# An antibody Fv against a Vgr OB-fold domain

The target is a bacterial Gp5/type VI secretion system Vgr protein OB-fold domain-containing protein. Its site combines hydrophobic side chains on strands with acidic residues on a strand and neighbouring loops.

Target sequence: MIYHGIFRGICIDNLDPQARGRVLVRVPAVFGGDDASWAMPCRALGMPGAAPPSVGEAVWVMFEGGDPSHPVIMGTYPQ

Starting Fv: VH: EVKLQQSGAELVKPGASVKLSCTASGFSDTDRYIHWVKQRPGQGLEWIGRIDTEKGETKYDPKFQGKATITVDMYSNIAYLRLTSLTSEDTAVYYCGRGAIKLRKFLWGAGTTVTVSS VL: DIELTQSPSSVPVTLGESVSISCRSSTSLLKPNRPSKIYWFLQRPGQSPQLLIYYVSLRQSGVSDRFSGSGSGTDFTLRISRVEAGDFGVYYCLQAHKGLSTFGSGTKLEIK

Co-folded model of the target and the binder:
Amino acid sequence: MIYHGIFRGICIDNLDPQARGRVLVRVPAVFGGDDASWAMPCRALGMPGAAPPSVGEAVWVMFEGGDPSHPVIMGTYPQ
Amino acid sequence: EVKLQQSGAELVKPGASVKLSCTASGFSDTDRYIHWVKQRPGQGLEWIGRIDTEKGETKYDPKFQGKATITVDMYSNIAYLRLTSLTSEDTAVYYCGRGAIKLRKFLWGAGTTVTVSS
Amino acid sequence: DIELTQSPSSVPVTLGESVSISCRSSTSLLKPNRPSKIYWFLQRPGQSPQLLIYYVSLRQSGVSDRFSGSGSGTDFTLRISRVEAGDFGVYYCLQAHKGLSTFGSGTKLEIK
Repeated sequence: MIYHGIFRGICIDNLDPQARGRVLVRVPAVFGGDDASWAMPCRALGMPGAAPPSVGEAVWVMFEGGDPSHPVIMGTYPQ
Repeated sequence: EVKLQQSGAELVKPGASVKLSCTASGFSDTDRYIHWVKQRPGQGLEWIGRIDTEKGETKYDPKFQGKATITVDMYSNIAYLRLTSLTSEDTAVYYCGRGAIKLRKFLWGAGTTVTVSS
Repeated sequence: DIELTQSPSSVPVTLGESVSISCRSSTSLLKPNRPSKIYWFLQRPGQSPQLLIYYVSLRQSGVSDRFSGSGSGTDFTLRISRVEAGDFGVYYCLQAHKGLSTFGSGTKLEIK
């Protein structure tokens, strides 16, 4: 299935064991249940990297080419 | 404080039913699943099933299909495990468990002992 | 149905030694870009289970870095460095693939 657009997610871990700056996210509308995936950060050109989301923080997620195996964190949102 | 509090010990007769409770407090809406686990005396842990506290949807290990029913009252934040047609094989400690995402913890109740005795 | 086989069933250990506990799945738990849902629990005598490791290798908050998890596919390992008195009890692995969970048979860690 292809997932276009933006989805709500939650950060469940922000310590990437591969040290690539990834964040472990749940995206219930896409993964269902308690499945999670490591999401790549999205960083503006010419800007220093922001701190990762805190554990439990709400995030906006998109998928590269709509592929659910390639999530990208677009930002956080207030709860 | 985030915690799970389970109901007290039950002494019941074969063939009866019992309903155990697990009161959740301090969890967030994103802490979706409450799990139930069985442990017979001297035996290992057996997963019974879980309930999605947002949708009410349940999943069960096939060996507990027809034996166990999991429900939740979303207003009171109490999950229930109902066991029917009790036999001596149902004598066990029953645990509830729930993940707390913001704490990066999985929390367990203290367990409820059910004794099925003639 | 996914079965988990733990080995050894029991292991005597001297305080300060290191030990490894194995958990093998009957089916591969690999998923593209998703950690396997493999968890490790310790149950001390007379107590509720306690989560140690989630998603193969991530430690629950407050768990000592003496505990580490690793593995992929069908083979998963919990390693305990410098065993302390509080580490004795029964260790269980658990899988939660597709929302159905199965515990391993358990590994008892006991004082030599």

Every structure and outcome here is computed, and none is measured. Binder residues carry H: (heavy chain) or L: (light chain), numbered sequentially along each chain; target residues have no prefix. Each variant is compared with the baseline, the best design so far.

## The rim and the acidic patches

The first variant changes H:arginine 32 to methionine and L:leucine 58 to valine. The arginine grazes Pro28, and the leucine rests on Asp13. We would expect weaker binding than the baseline's. No reliable pose emerges, and neither edit can be singled out.

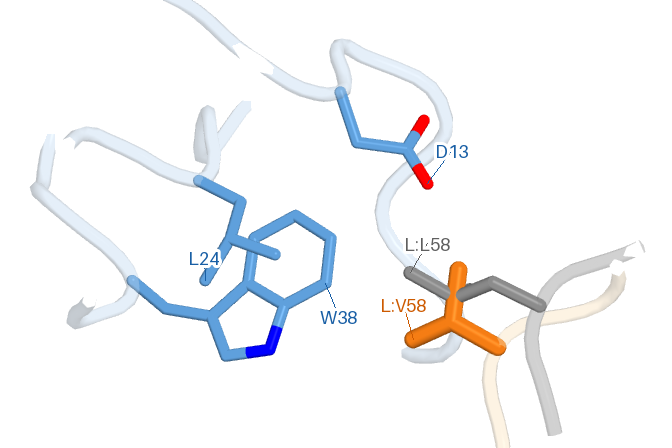
L:leucine 58 to valine near Asp13, Leu24 and Trp38, with the old side chain gray, the new one orange and target residues blue. The close-ups each come from a single predicted structure, whose polar contacts are dashed; a bond that most other predictions lack is treated as absent in the text.

Next come H:arginine 104 to phenylalanine and L:lysine 37 to glutamate. The arginine lies against Val55, while the lysine forms salt bridges with Asp34 and Asp35. Predicted binding is judged far worse. The pose is uncertain, but a carboxylate facing two aspartates plausibly contributes through repulsion.

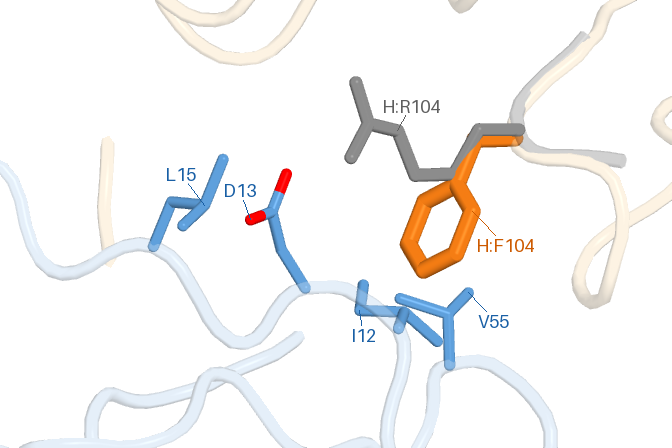
H:arginine 104 to phenylalanine, laid onto the earlier pose, near Ile12, Asp13 and Val55.

Changing L:lysine 37 to arginine alters the same salt-bridging residue. Modelled binding holds steady, and the baseline stands. Arginine touches both aspartates without the bridges, so retaining the charge may suffice here.

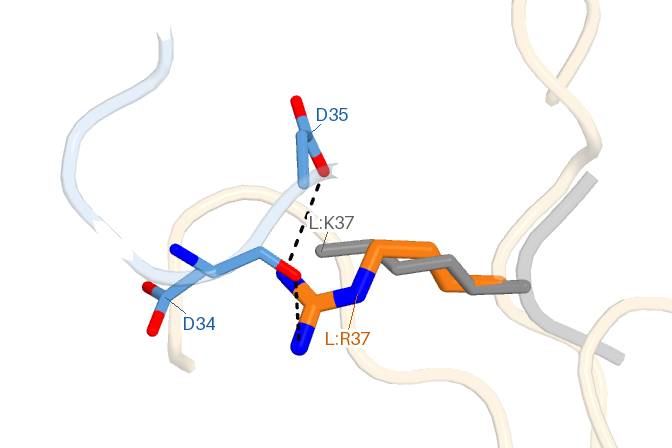
L:lysine 37 to arginine beside Asp34 and Asp35.

Another variant combines H:glycine 99 to tryptophan, at a position without stable target contact, and H:arginine 104 to lysine, beside Val55. We would expect stronger binding, and both edits enter the baseline. Lysine keeps the Val55 contact and adds a salt bridge to Asp13, while tryptophan makes no lasting contact. The bridge is a plausible cause, though neither edit is tested alone.

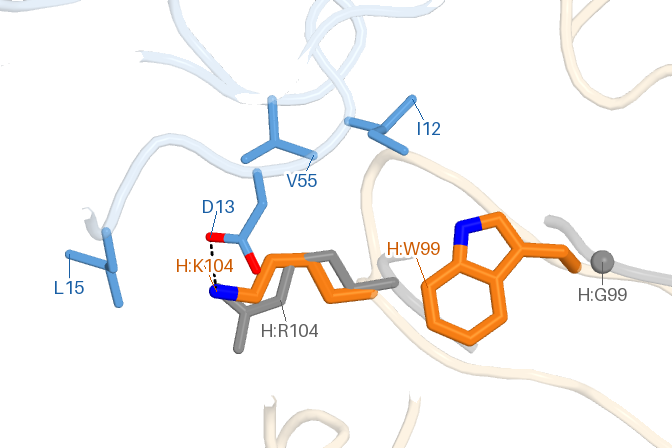
H:arginine 104 to lysine and H:glycine 99 to tryptophan, with Ile12, Asp13, Leu15 and Val55.

## The light-chain face

The framework edit L:tyrosine 54 to phenylalanine removes a hydroxyl from a residue hydrogen-bonded to Asp13. Predicted binding is judged equivalent, and tyrosine stays. Phenylalanine only brushes Asp13, suggesting that the bond is dispensable.

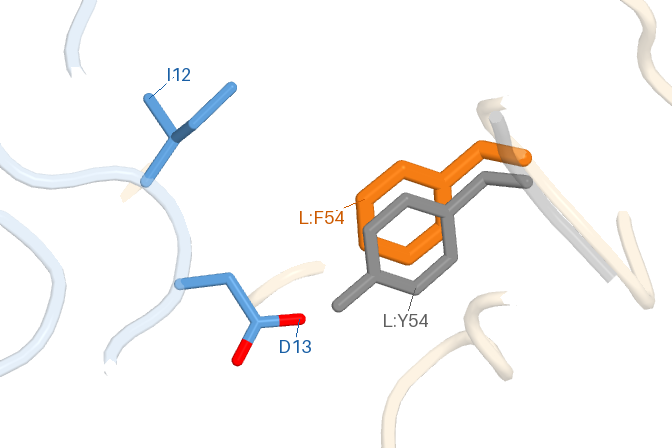
L:tyrosine 54 to phenylalanine near Ile12 and Asp13.

L:lysine 37 to glutamate now appears alone, replacing the partner of Asp34 and Asp35. Modelled binding deteriorates. The Fv adopts a different pose, with glutamate just reaching Ala19, as might follow from repulsion by the acidic loop.

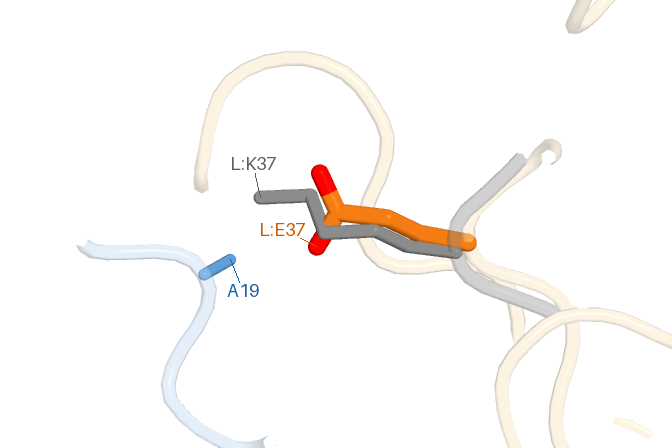
L:lysine 37 to glutamate near Ala19, with the old binder laid onto the new pose.

L:tyrosine 55 to aspartate replaces a ring that lies on Ile12 and Leu24 and hydrogen-bonds to the Asp34 backbone. We would expect much weaker binding. No dependable pose is found; a small, charged side chain probably cannot cover this hydrophobic patch.

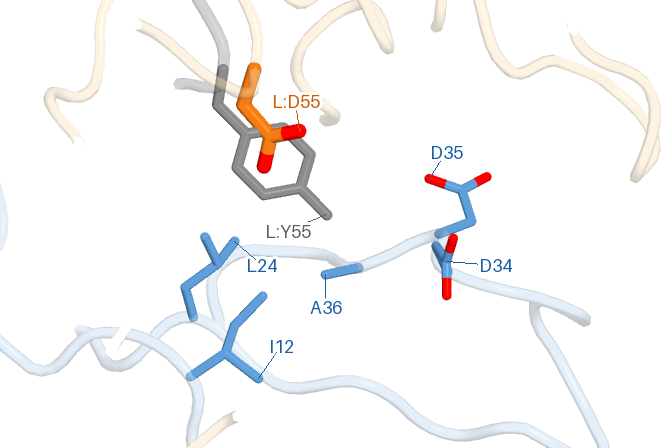
L:tyrosine 55 to aspartate among Ile12, Leu24, Asp34 and Ala36.

L:alanine 96 to lysine lengthens a residue that scarcely reaches Asp34. Predicted binding is judged better, and the edit is carried forward. Lysine forms a salt bridge with Asp34, apparently outweighing the loss of bridges from H:Arg50 to Asp34 and L:Lys31 to Asp35.

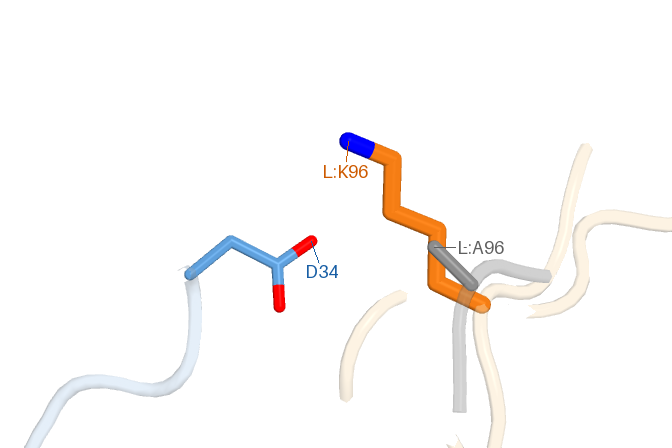
L:alanine 96 to lysine beside Asp34.

## CDR-L1 and CDR-H3

L:proline 35 to aspartate replaces a residue resting on Leu24. Modelled binding improves, making this the baseline. The aspartate lies against Trp38 and hydrogen-bonds to its backbone. H:Asp31 and H:Ile101 gain contacts with Arg26 while L:Asn33 loses hydrogen bonds, so the benefit may reflect a wider resettling.

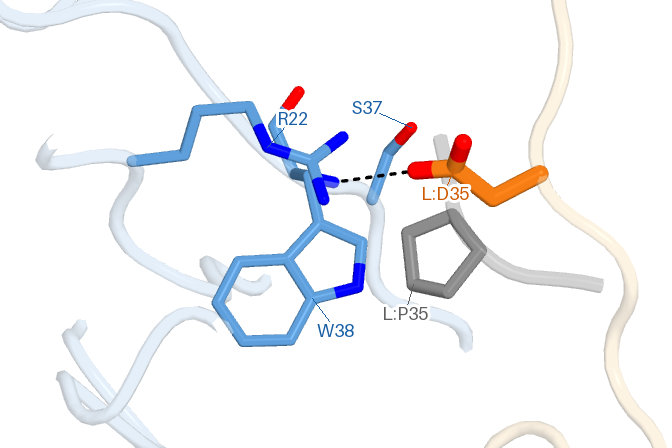
L:proline 35 to aspartate near Arg22, Ser37 and Trp38, with the old binder laid onto the new pose.

H:isoleucine 101 to tryptophan enlarges a side chain nestled against Ile10, Ile12 and Arg26. We would expect far weaker binding. Tryptophan keeps the latter two contacts but loses Ile10, and H:Lys104 leaves Val55. The indole is probably too bulky for this surface.

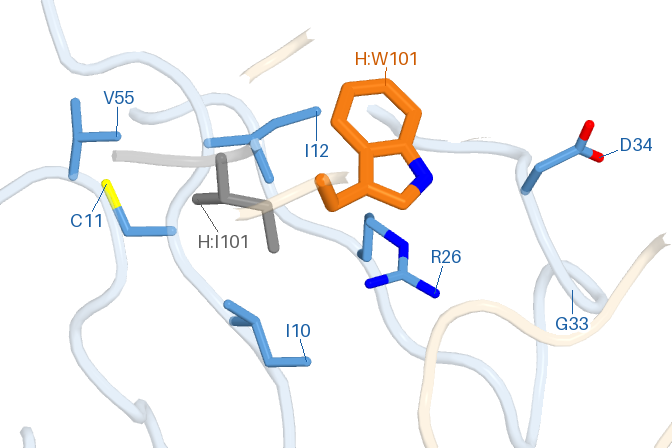
H:isoleucine 101 to tryptophan near Ile10, Ile12, Arg26 and Val55.

The next pair is L:aspartate 35 to isoleucine and L:lysine 37 to arginine. The former residue bonds to the Trp38 backbone, and the latter bridges to the target's Asp35. Predicted binding is judged much worse. Isoleucine touches Trp38 without a hydrogen bond, while arginine trades the bridge for bonds to Ser37 and the Ala36 backbone. Since arginine was tolerated earlier, isoleucine is the likelier cause.

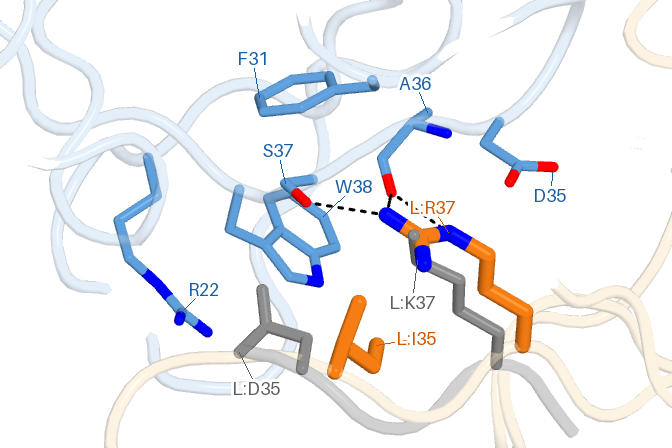
L:aspartate 35 to isoleucine and L:lysine 37 to arginine, with the target's Phe31, Asp35, Ser37 and Trp38.

L:asparagine 33 to glutamine extends a residue that now only grazes Ser69. Modelled binding is essentially unchanged, and asparagine remains. Glutamine finds no consistent partner, suggesting that the position contributes little in this pose.

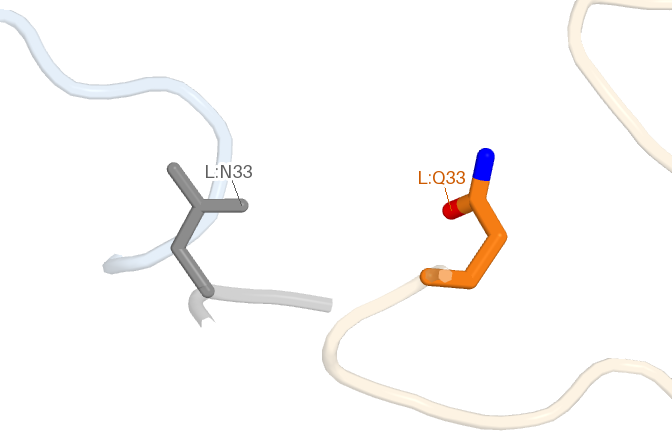
L:asparagine 33 to glutamine, with the old binder laid onto the new pose and no target residue close enough to draw.

L:arginine 34 to isoleucine is then paired with L:lysine 96 to alanine. The arginine skims Ser69, and the lysine bridges to Asp34. We would expect much weaker binding. Isoleucine makes no steady contact, and alanine merely brushes Asp35. Losing the bridge is the likely cost, given the earlier gain from L:Lys96 alone.

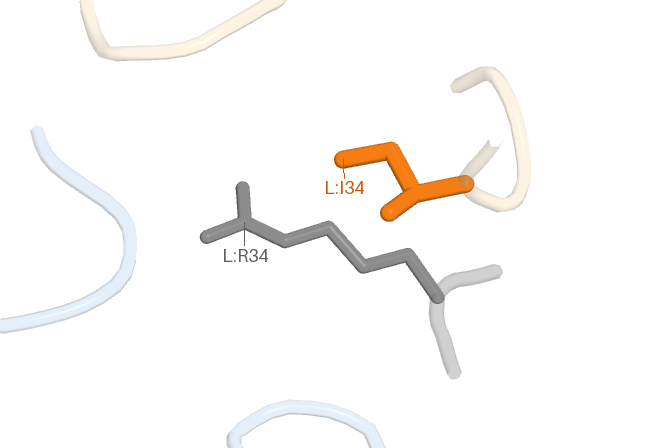
L:arginine 34 to isoleucine, with the old binder laid onto the new pose and no target residue within drawing distance.

## Around Ser69, Phe31 and Trp38

L:arginine 34 to isoleucine recurs with L:lysine 37 to arginine, replacing the light contact with Ser69 and the partner of Asp35. Predicted binding is judged better, and both edits are kept. Isoleucine settles on Ser69. Arginine retains the salt bridge, lies against Phe31 and hydrogen-bonds to Ser37 and the Ala36 backbone, while L:Lys31 gains a bridge to Asp67. The guanidinium's several donors may suit this loop, but the gain belongs to the pair.

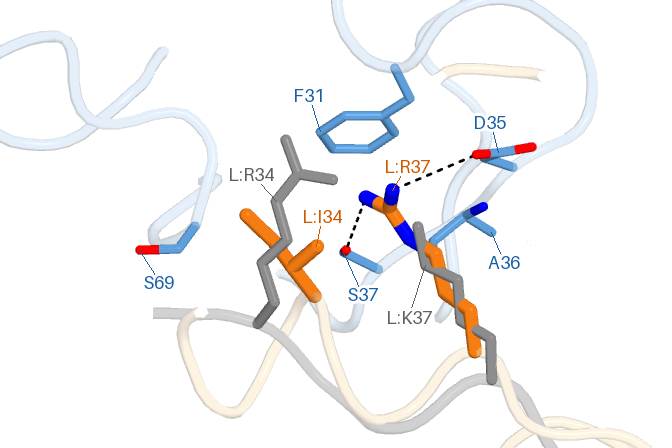
L:arginine 34 to isoleucine and L:lysine 37 to arginine, with Phe31, Asp35, Ser37 and Ser69.

L:leucine 58 to phenylalanine alters a residue now touching Asp13, Pro17 and Trp38. Modelled binding deteriorates sharply. The ring loses only the Asp13 contact, which hardly explains so large a fall; a poor steric fit is possible.

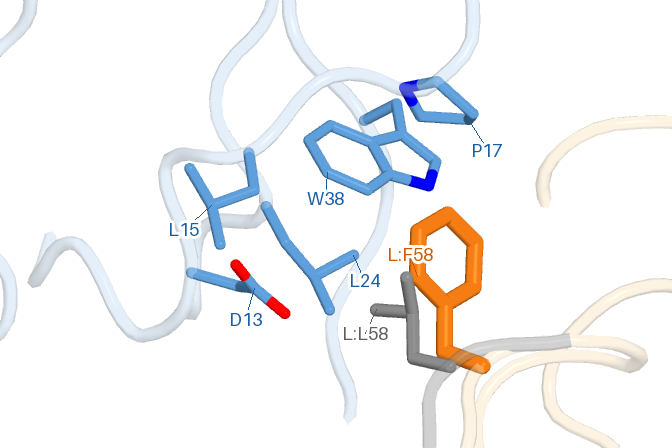
L:leucine 58 to phenylalanine near Asp13, Pro17 and Trp38.

L:arginine 37 to methionine removes the charge from the residue engaging Phe31, Asp35, Ala36 and Ser37. We would expect far weaker binding. Methionine only rests on Asp35, suggesting that length cannot replace charge and hydrogen bonding.

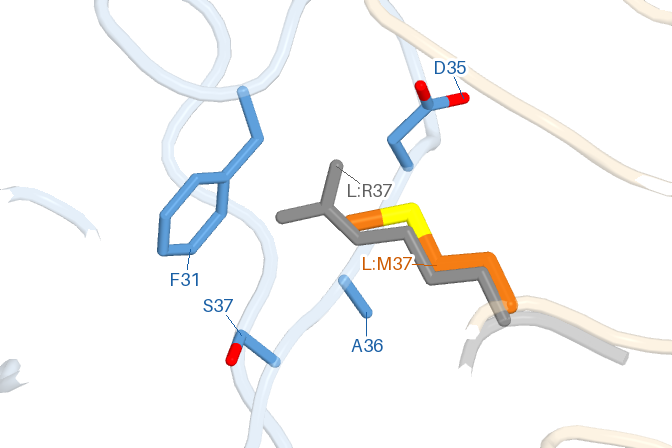
L:arginine 37 to methionine beside Phe31, Asp35, Ala36 and Ser37.

## The assembled interface

The best design carries H:Trp99, H:Lys104, L:Ile34, L:Asp35, L:Arg37 and L:Lys96. Its modelled interface is confident, and its predicted binding is far better than the starting design's.

Final Fv: VH: EVKLQQSGAELVKPGASVKLSCTASGFSDTDRYIHWVKQRPGQGLEWIGRIDTEKGETKYDPKFQGKATITVDMYSNIAYLRLTSLTSEDTAVYYCGRWAIKLKKFLWGAGTTVTVSS VL: DIELTQSPSSVPVTLGESVSISCRSSTSLLKPNIDSRIYWFLQRPGQSPQLLIYYVSLRQSGVSDRFSGSGSGTDFTLRISRVEAGDFGVYYCLQKHKGLSTFGSGTKLEIK

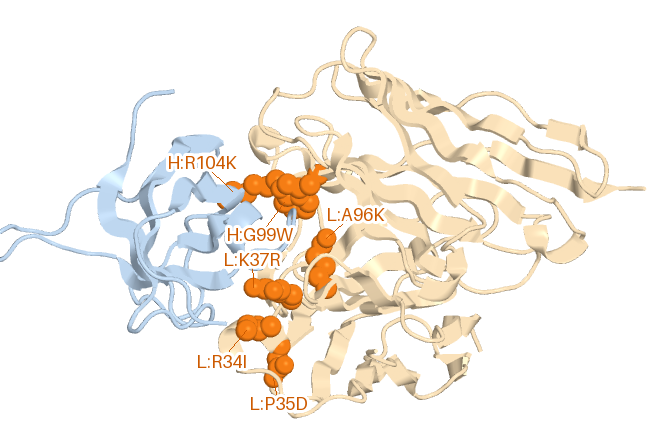
The final complex, with the target pale blue, the binder pale orange and side chains that differ from the start as orange spheres.

The predictions favor positive charge facing the target's aspartates: L:Arg37 and L:Lys96 at the Asp34–Asp35 loop and, less certainly, H:Lys104 at Asp13. They also favor well-fitted hydrophobic cover, with H:Ile101 on Ile10 and Ile12, L:Tyr55 on Leu24, and L:Leu58 against Pro17 and Trp38. Aspartate is preferred at L:35, although it makes no steady contact in the final model. L:33 and L:54 tolerated conservative edits where tested. The changes to avoid are glutamate or methionine at L:37, alanine at L:96, aspartate in place of L:Tyr55, and bulky aromatics at H:101 or L:58.